Editing a nanobody against an IS200/IS605 family transposase

An arginine, with its long stem and positively charged tip, stood out from a helical patch of the target, an IS200/IS605 family transposase from Gammaproteobacteria. A nanobody directed at this patch was edited in successive trials, each compared with the parent, the best design so far. Every structure and binding outcome described here was computed, and none was measured.

Target sequence: MILWSVKKETDIRRGRHCVFLMHVHLVFVTRYRRQIFDHDATEKLRTYFSNVCADFEAELVEMDGEPDHVHLLINYPPKLAISSLVNSLKGVSGRLLRRDRPDIAVRYYYKGVLWSPGYFASSCGGAPISVIRQYIEQQQTPG

Starting nanobody, numbered sequentially like the target: EVQLVESGGGVVQPGGSLRLSCVASRIILKFQEMAWYRQTPGNQRDWLATITTSGTTNYADSVKGRFTVSRDNAKNTVYLQMNSLRPEDTALYYCRDDDNGYWGQGTLVTVSS

A model of the two together, with the target as the first chain:
């Protein structure tokens, strides 16, 4: 598990009828676990993900990138369907990275798609590292 | 689970028209590049048309001028208006989220003389 520093400035869990901010830890893995992302690509992804989150009235709290996967910590309003957010995060980031890094897209995208199908998601507190690693390793086999 | 559901296929005479619809669940189409494809038996799926998030459209030469792709974001739906249909347009028609690679189940169009 990647350890996240939770920002205390947005702690409203104790408020009576206050707006609830939900947190989710998402993991997206590249198709076939291809080793794709360099530092520049990761920073571009951070920007794309932040902008998509804002469109959903959500916030990208933290992002950590490896060459073959990303971890996202996102707070979001309770009415938001996470599947809709995830599908937009994956779709938009793949399209914009293809635009901004065509060298990556030509070499690594599978049939025009960056990410493996699906995603890992867990609530605040996270899953054990072994569960997350197993999920990531499973993406190496064509689904 | 994301679902793309095509409808509007059927049997039509040459020269006729059909309008296909693709309704999505668990994905918001206004954020996606969407496309239509078709497949005849024994062949690969052929790209027909794309609509971008800004509304720009692109078409394969074989359908340009006859087919029109459009989107209604309020209904989370993408359309393919098919005019001047020919027997070679007989195929299974699919919508696709080209950004994520999601496919619908397809709707059959038969153009019979």

The arginine was the target's Arg95, which formed a salt bridge with Asp99 in the binder's CDR3. In the same loop, Asn100 hydrogen-bonded to the backbone of target Asn87 and Gly91, and Tyr102 also engaged Asn87. The binder's CDR1, including positions 26 to 33, stretched from target Ser83 past Asp55 and Phe56 to Arg95.

Trial 1 put tyrosine in place of the binder's Gln32, glycine in place of Ser54 and leucine in place of Asn100. The variant was a far poorer predicted binder and could not be placed reliably on the target. Gln32 had only grazed the target and Ser54, in CDR2, had no lasting contact, so a plausible cause was that leucine's side chain cannot reproduce Asn100's hydrogen bonds.

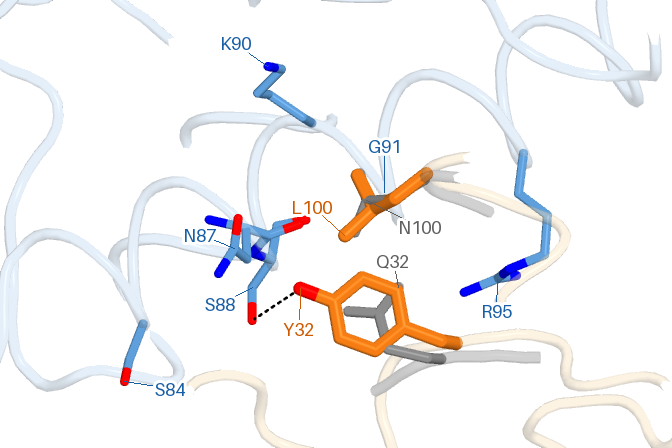
Tyr32 and Leu100 near target Asn87 and Gly91, with old side chains gray, new ones orange and target residues blue. These views use one predicted model apiece and draw its polar contacts as dashes; the text follows the consensus of the predictions, so the two can differ.

Trial 2 tried tyrosine in place of Phe31, aspartate in place of Glu33 and methionine in place of Asn100. This was predicted to destabilize the complex severely, leaving no dependable pose. Phe31 had rested against target Asp55 and Phe56, and Glu33 against Arg95. Both contacts were disturbed along with the Asn100 amide, so blame could not be assigned.

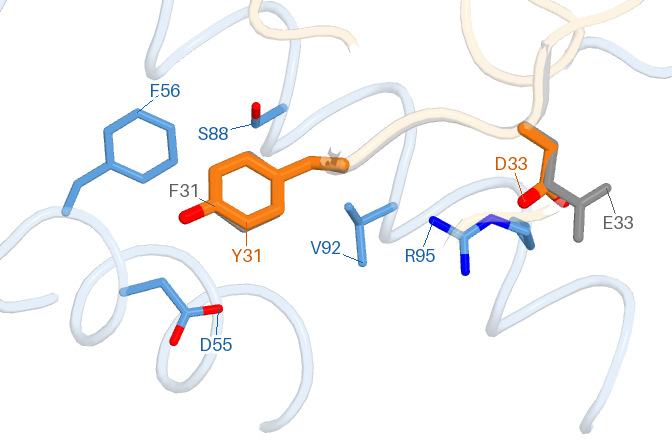
Tyr31 and Asp33, laid onto the parent's pose, near target Phe56 and Arg95.

Trial 3 introduced tryptophan in place of Ile28, glutamine in place of Phe31 and tyrosine in place of Glu33. The design was expected to be a stronger binder and became the parent. Trp28 kept isoleucine's contact with target Phe56, though not Ser84, and Tyr33 still lay against Arg95. Gln31 added a hydrogen bond to target Asp55 and contact with Ser88. Pairing aromatic with aromatic and polar with polar may have helped.

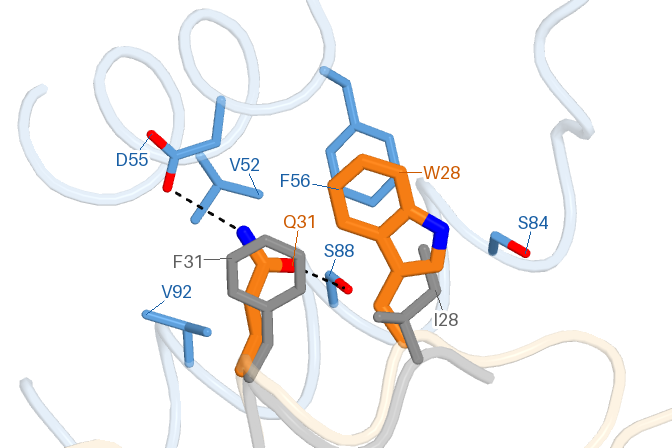
Gln31 and Trp28 near target Asp55, Phe56 and Ser88.

Trial 4, with isoleucine in place of Trp28 and tyrosine in place of Gln31, gave a much poorer predicted binder whose position was uncertain. The starting design had tolerated Ile28, so suspicion fell on Tyr31, perhaps too long to bond with target Asp55 as glutamine had.

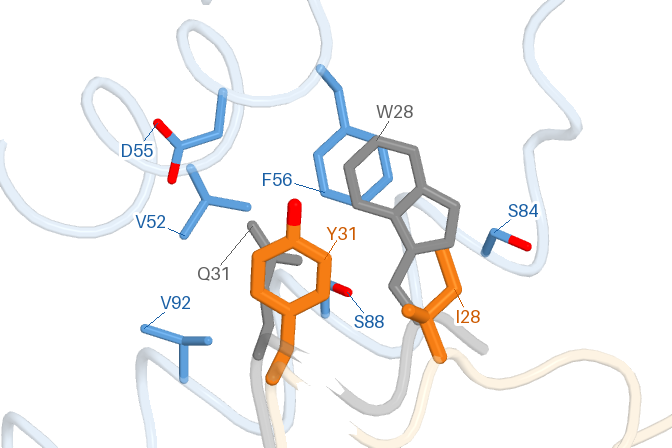
Tyr31 and Ile28 near target Asp55 and Phe56.

Trial 5 used leucine in place of Ile27 and methionine in place of Gln32. The pair was predicted to stabilize the complex and was carried forward. Leu27 preserved the contact with target Asn87, while Met32 settled against Ser88 and Gly91, which glutamine had merely brushed. Glycine leaves a helix surface exposed, and flexible methionine may have covered it well, although Gln31 lost contact with target Phe56.

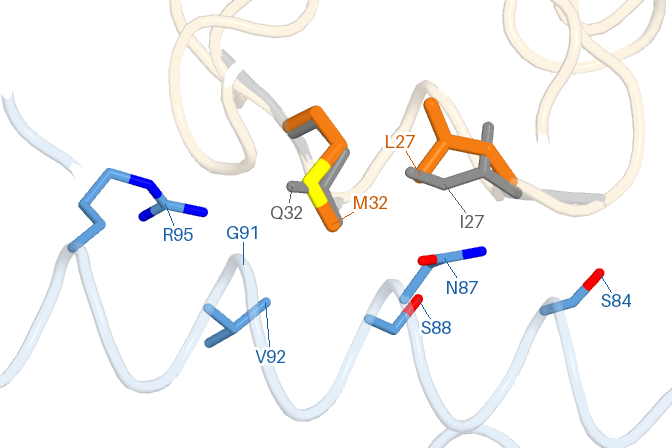
Met32 and Leu27 near target Asn87, Ser88 and Gly91.

Trial 6 placed glycine in place of Tyr33 and glutamine in place of Asp99. A far weaker binder was expected, and no trustworthy pose emerged. Both original residues had leaned on target Arg95. Glycine has no side chain to offer it, and neutral glutamine cannot form a salt bridge.

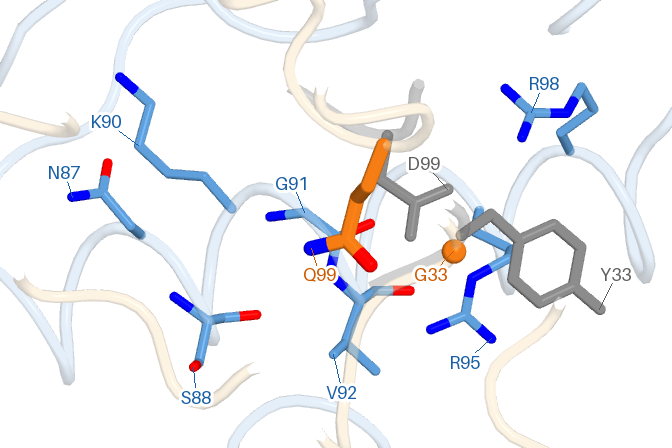
Gln99 and Gly33, laid onto the parent's pose, near target Gly91 and Arg95.

Trial 7 tested valine in place of Arg26 and glutamate in place of Leu27, yielding a poorer predicted binder. Contact with target Ser83 faded, the backbone hydrogen bond from position 26 to Asn87 disappeared, and Glu27 only skimmed Ser84. The binder's Val2 and Trp28 now met Asn87, but Trp28 left Phe56, suggesting that CDR1 had shifted.

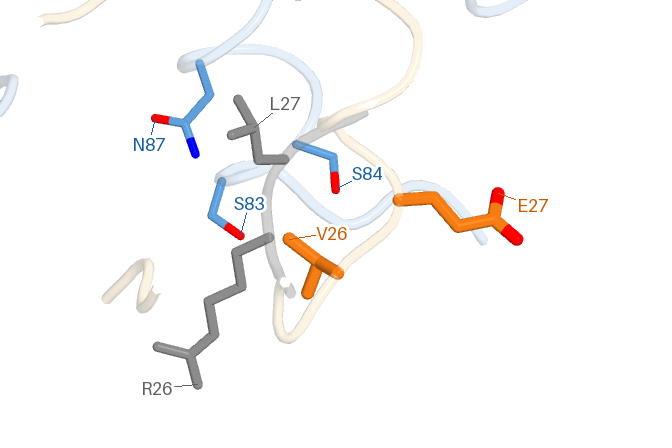
Val26 and Glu27 near target Ser83, Ser84 and Asn87.

In trial 8, proline in place of Asp99 and aspartate in place of Asn100 were predicted to destabilize the complex greatly, with no clear docking position. Proline removed the charge facing target Arg95. Aspartate resembles asparagine in shape, but its side chain cannot donate hydrogen bonds to backbone carbonyls.

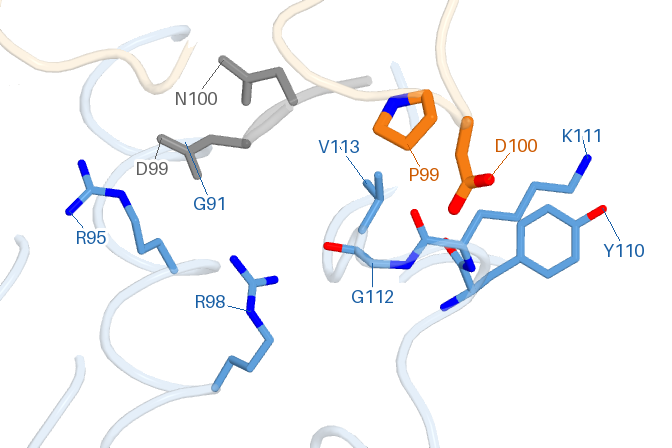
Pro99 and Asp100, laid onto the parent's pose, near target Gly91, Arg95 and Arg98.

Trial 9 combined phenylalanine in place of Trp28, leucine in place of Met32, lysine in place of Asn58 in CDR2 and phenylalanine in place of Asn100. The result was expected to be a much weaker binder and lacked a credible pose. The CDR1 edits kept hydrophobic character and Asn58 had no stable contact, leaving the lost Asn100 hydrogen bonds as the likeliest, though unproven, cause.

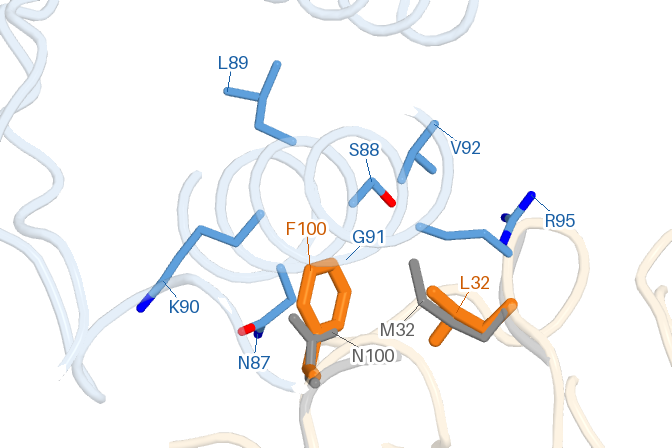
Phe100 and Leu32, laid onto the parent's pose, near target Asn87, Ser88 and Gly91.

Trial 10 brought leucine in place of Arg26, threonine in place of Leu27, isoleucine in place of Gln31 and valine in place of Met32. It produced a far poorer predicted binder with an unresolved placement. Isoleucine cannot make glutamine's hydrogen bonds to target Asp55 and Ser88, and valine may have been too short to cover Gly91.

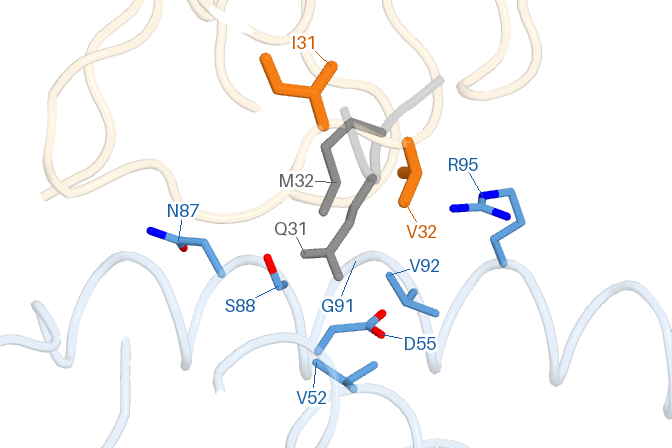
Ile31 and Val32, laid onto the parent's pose, near target Asp55, Ser88 and Gly91.

Trial 11 had threonine in place of Leu27, tyrosine in place of Trp28, tryptophan in place of Gln31 and aspartate in place of Met32. Together they were predicted to destabilize the complex sharply, and no pose was convincing. Tryptophan may have crowded target Asp55 and Ser88, while aspartate brought charge to the uncharged surface methionine had covered.

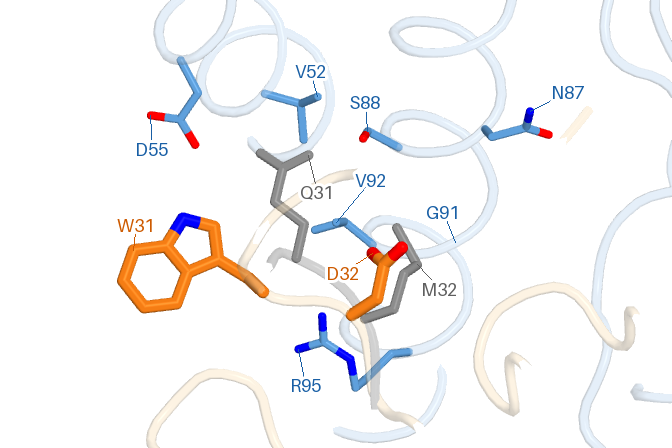
Trp31 and Asp32, laid onto the parent's pose, near target Asp55, Ser88 and Gly91.

Trial 12 set threonine in place of Arg26, isoleucine in place of Tyr33 and histidine in place of Tyr102. The expected outcome was a much weaker binder, without a settled pose. The original residues had touched target Ser83, Arg95 and Asn87 respectively, and their smaller replacements may have loosened several spots at once.

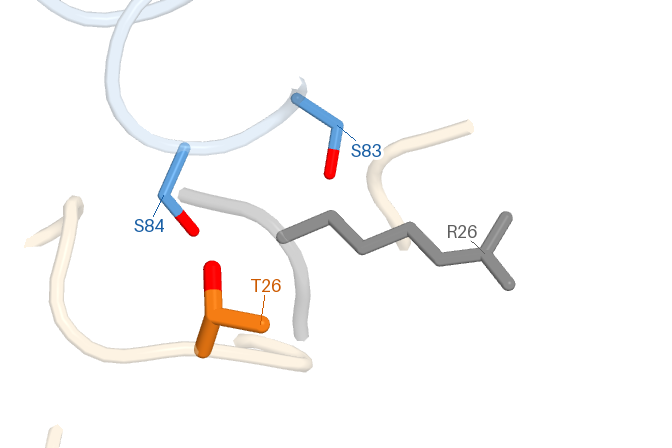
Thr26, laid onto the parent's pose, near target Ser83 and Ser84.

Trial 13 made histidine in place of Arg26, histidine in place of Gln31, asparagine in place of Tyr33 and glutamate in place of Asp98. This far better predicted binder became the parent. His26 added a hydrogen bond to target Ser83. His31 kept glutamine's hydrogen bonds to target Asp55 and Ser88 while also nestling against them, Phe56 and Val92. A compact polar ring plausibly suited this mixed surface, though no edit was isolated. Asn33 scarcely reached Arg95, and Glu98, like Asp98, had no regular target contact.

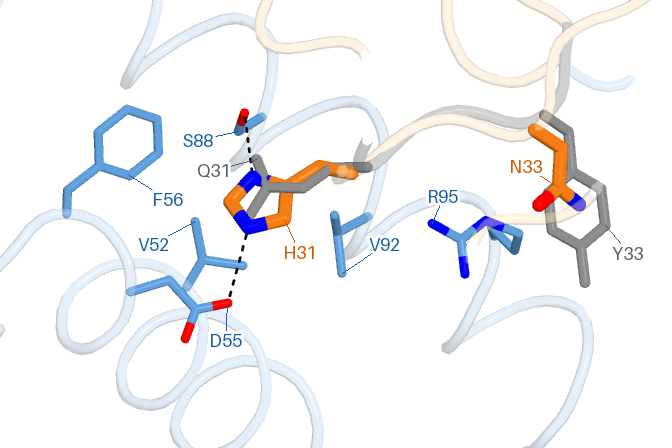
His31 and Asn33 near target Asp55, Phe56, Ser88 and Arg95.

Trial 14 tried glutamate in place of Asp99, lysine in place of Asn100 and arginine in place of Tyr102. These edits were predicted to destabilize the complex heavily, leaving its geometry in doubt. Glutamate kept the negative charge, but the others replaced the partners of target Asn87 with positive charges that nearby Lys90 and Arg95 may have repelled.

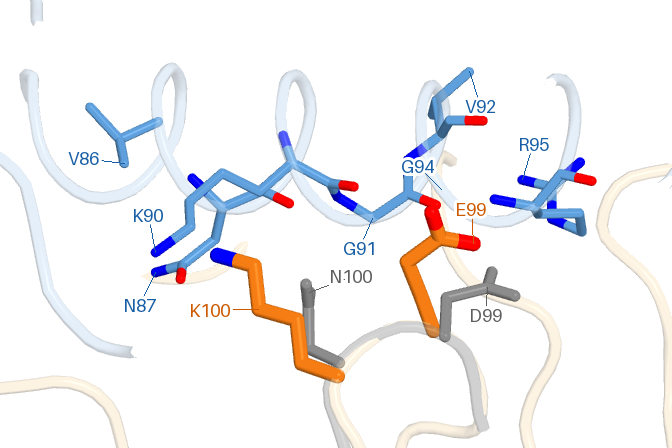
Lys100 and Glu99, laid onto the parent's pose, near target Asn87, Lys90 and Arg95.

Trial 15 used asparagine in place of His31, histidine in place of Asn33 and leucine in place of Tyr102. The variant was expected to be a far weaker binder. Asn31 retained target Ser88 but lost Asp55, Phe56 and Val92, Leu102 lost Asn87, and His26 sat less closely against Ser83. New contact between His33 and target Arg95 evidently did not compensate.

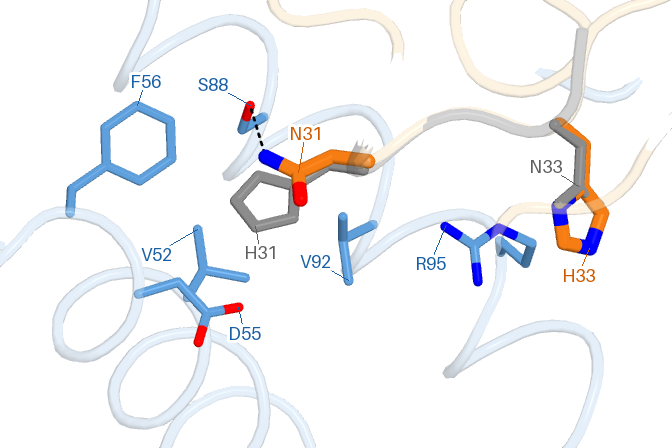
Asn31 and His33 near target Asp55, Ser88 and Arg95.

Trial 16, with alanine in place of Trp28 and aspartate in place of Thr53 in CDR2, gave a much poorer predicted binder that could not be positioned reliably. Thr53 had hardly reached target Arg95, so stripping the hydrophobic cover from Phe56 seemed the likelier cause.

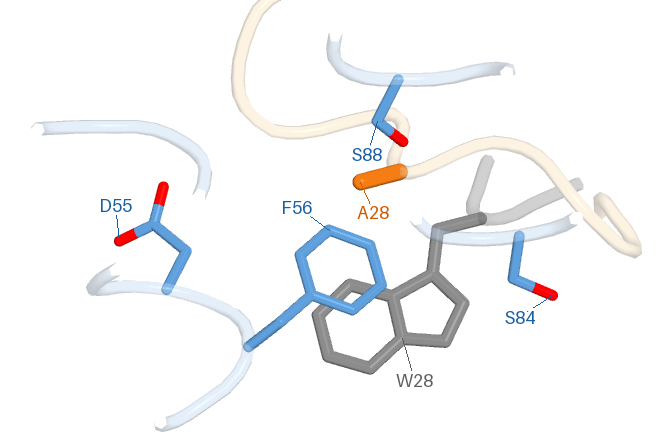
Ala28 near target Asp55 and Phe56.

Trial 17 put isoleucine in place of Leu27 and serine in place of Asn100. A large destabilization of the complex was predicted. Ile27 still touched target Asn87, but Ser100 lost the hydrogen bonds to Asn87 and Gly91 and only brushed Val113. The unedited Tyr102 also left Asn87, and His31 loosened against Asp55, suggesting that Asn100 had helped hold other contacts in position.

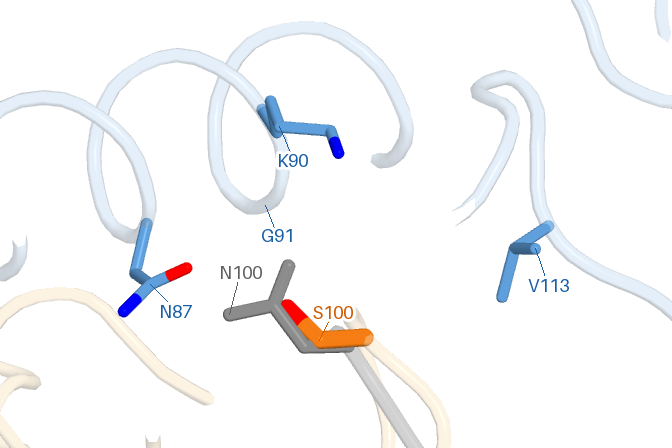
Ser100 near target Asn87, Gly91 and Val113.

Trial 18 tested glycine in place of Asp99 and histidine in place of Asn100, and the design was a far poorer predicted binder. Gly99 gave up the salt bridge to target Arg95. His100 bonded to the Asn87 backbone and touched Lys90 but lost Gly91. Although Trp28 gained contact with target Asp55, Tyr102 released Asn87 and Met32 left Ser88.

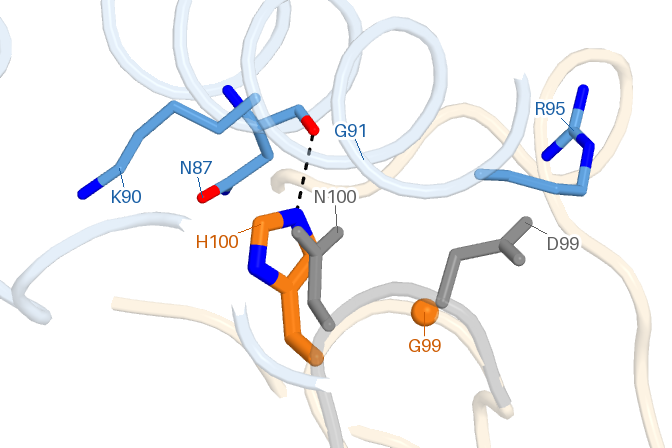
His100 and Gly99 near target Asn87, Gly91 and Arg95.

The best design overall came from trial 13 and carried His26, Leu27, Trp28, His31, Met32, Asn33 and Glu98 as its changes. It was expected to be a far stronger binder than the start, with a confidently modelled interface.

Final sequence: EVQLVESGGGVVQPGGSLRLSCVASHLWLKHMNMAWYRQTPGNQRDWLATITTSGTTNYADSVKGRFTVSRDNAKNTVYLQMNSLRPEDTALYYCRDEDNGYWGQGTLVTVSS

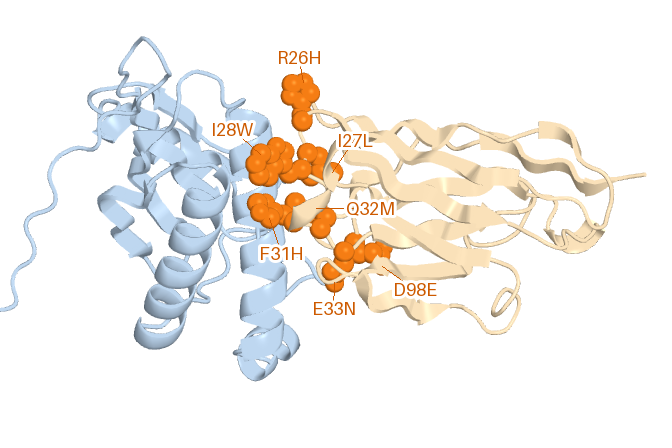
The final complex, with the target pale blue, the binder pale orange and side chains differing from the start as orange spheres.

In CDR1, the predictions favored a hydrogen-bonding side chain at binder position 26 for target Ser83, an aliphatic one at 27 for Asn87 and a large hydrophobe at 28 for Phe56. They favored a compact polar ring at 31, between Asp55 and Ser88, and flexible methionine at 32, over Gly91. Position 33 needed little contact. Variants with tyrosine or tryptophan at 31, an acid at 27 or 32, or alanine at 28 fared poorly.

In CDR3, the predictions favored keeping Asp99 for its salt bridge with target Arg95, Asn100 for its amide's bonds to the Asn87 and Gly91 backbone, and Tyr102 for its ring and hydroxyl beside Asn87. Edits always came in groups, so individual effects remained inferences, but every variant that replaced any of these three was a far poorer predicted binder.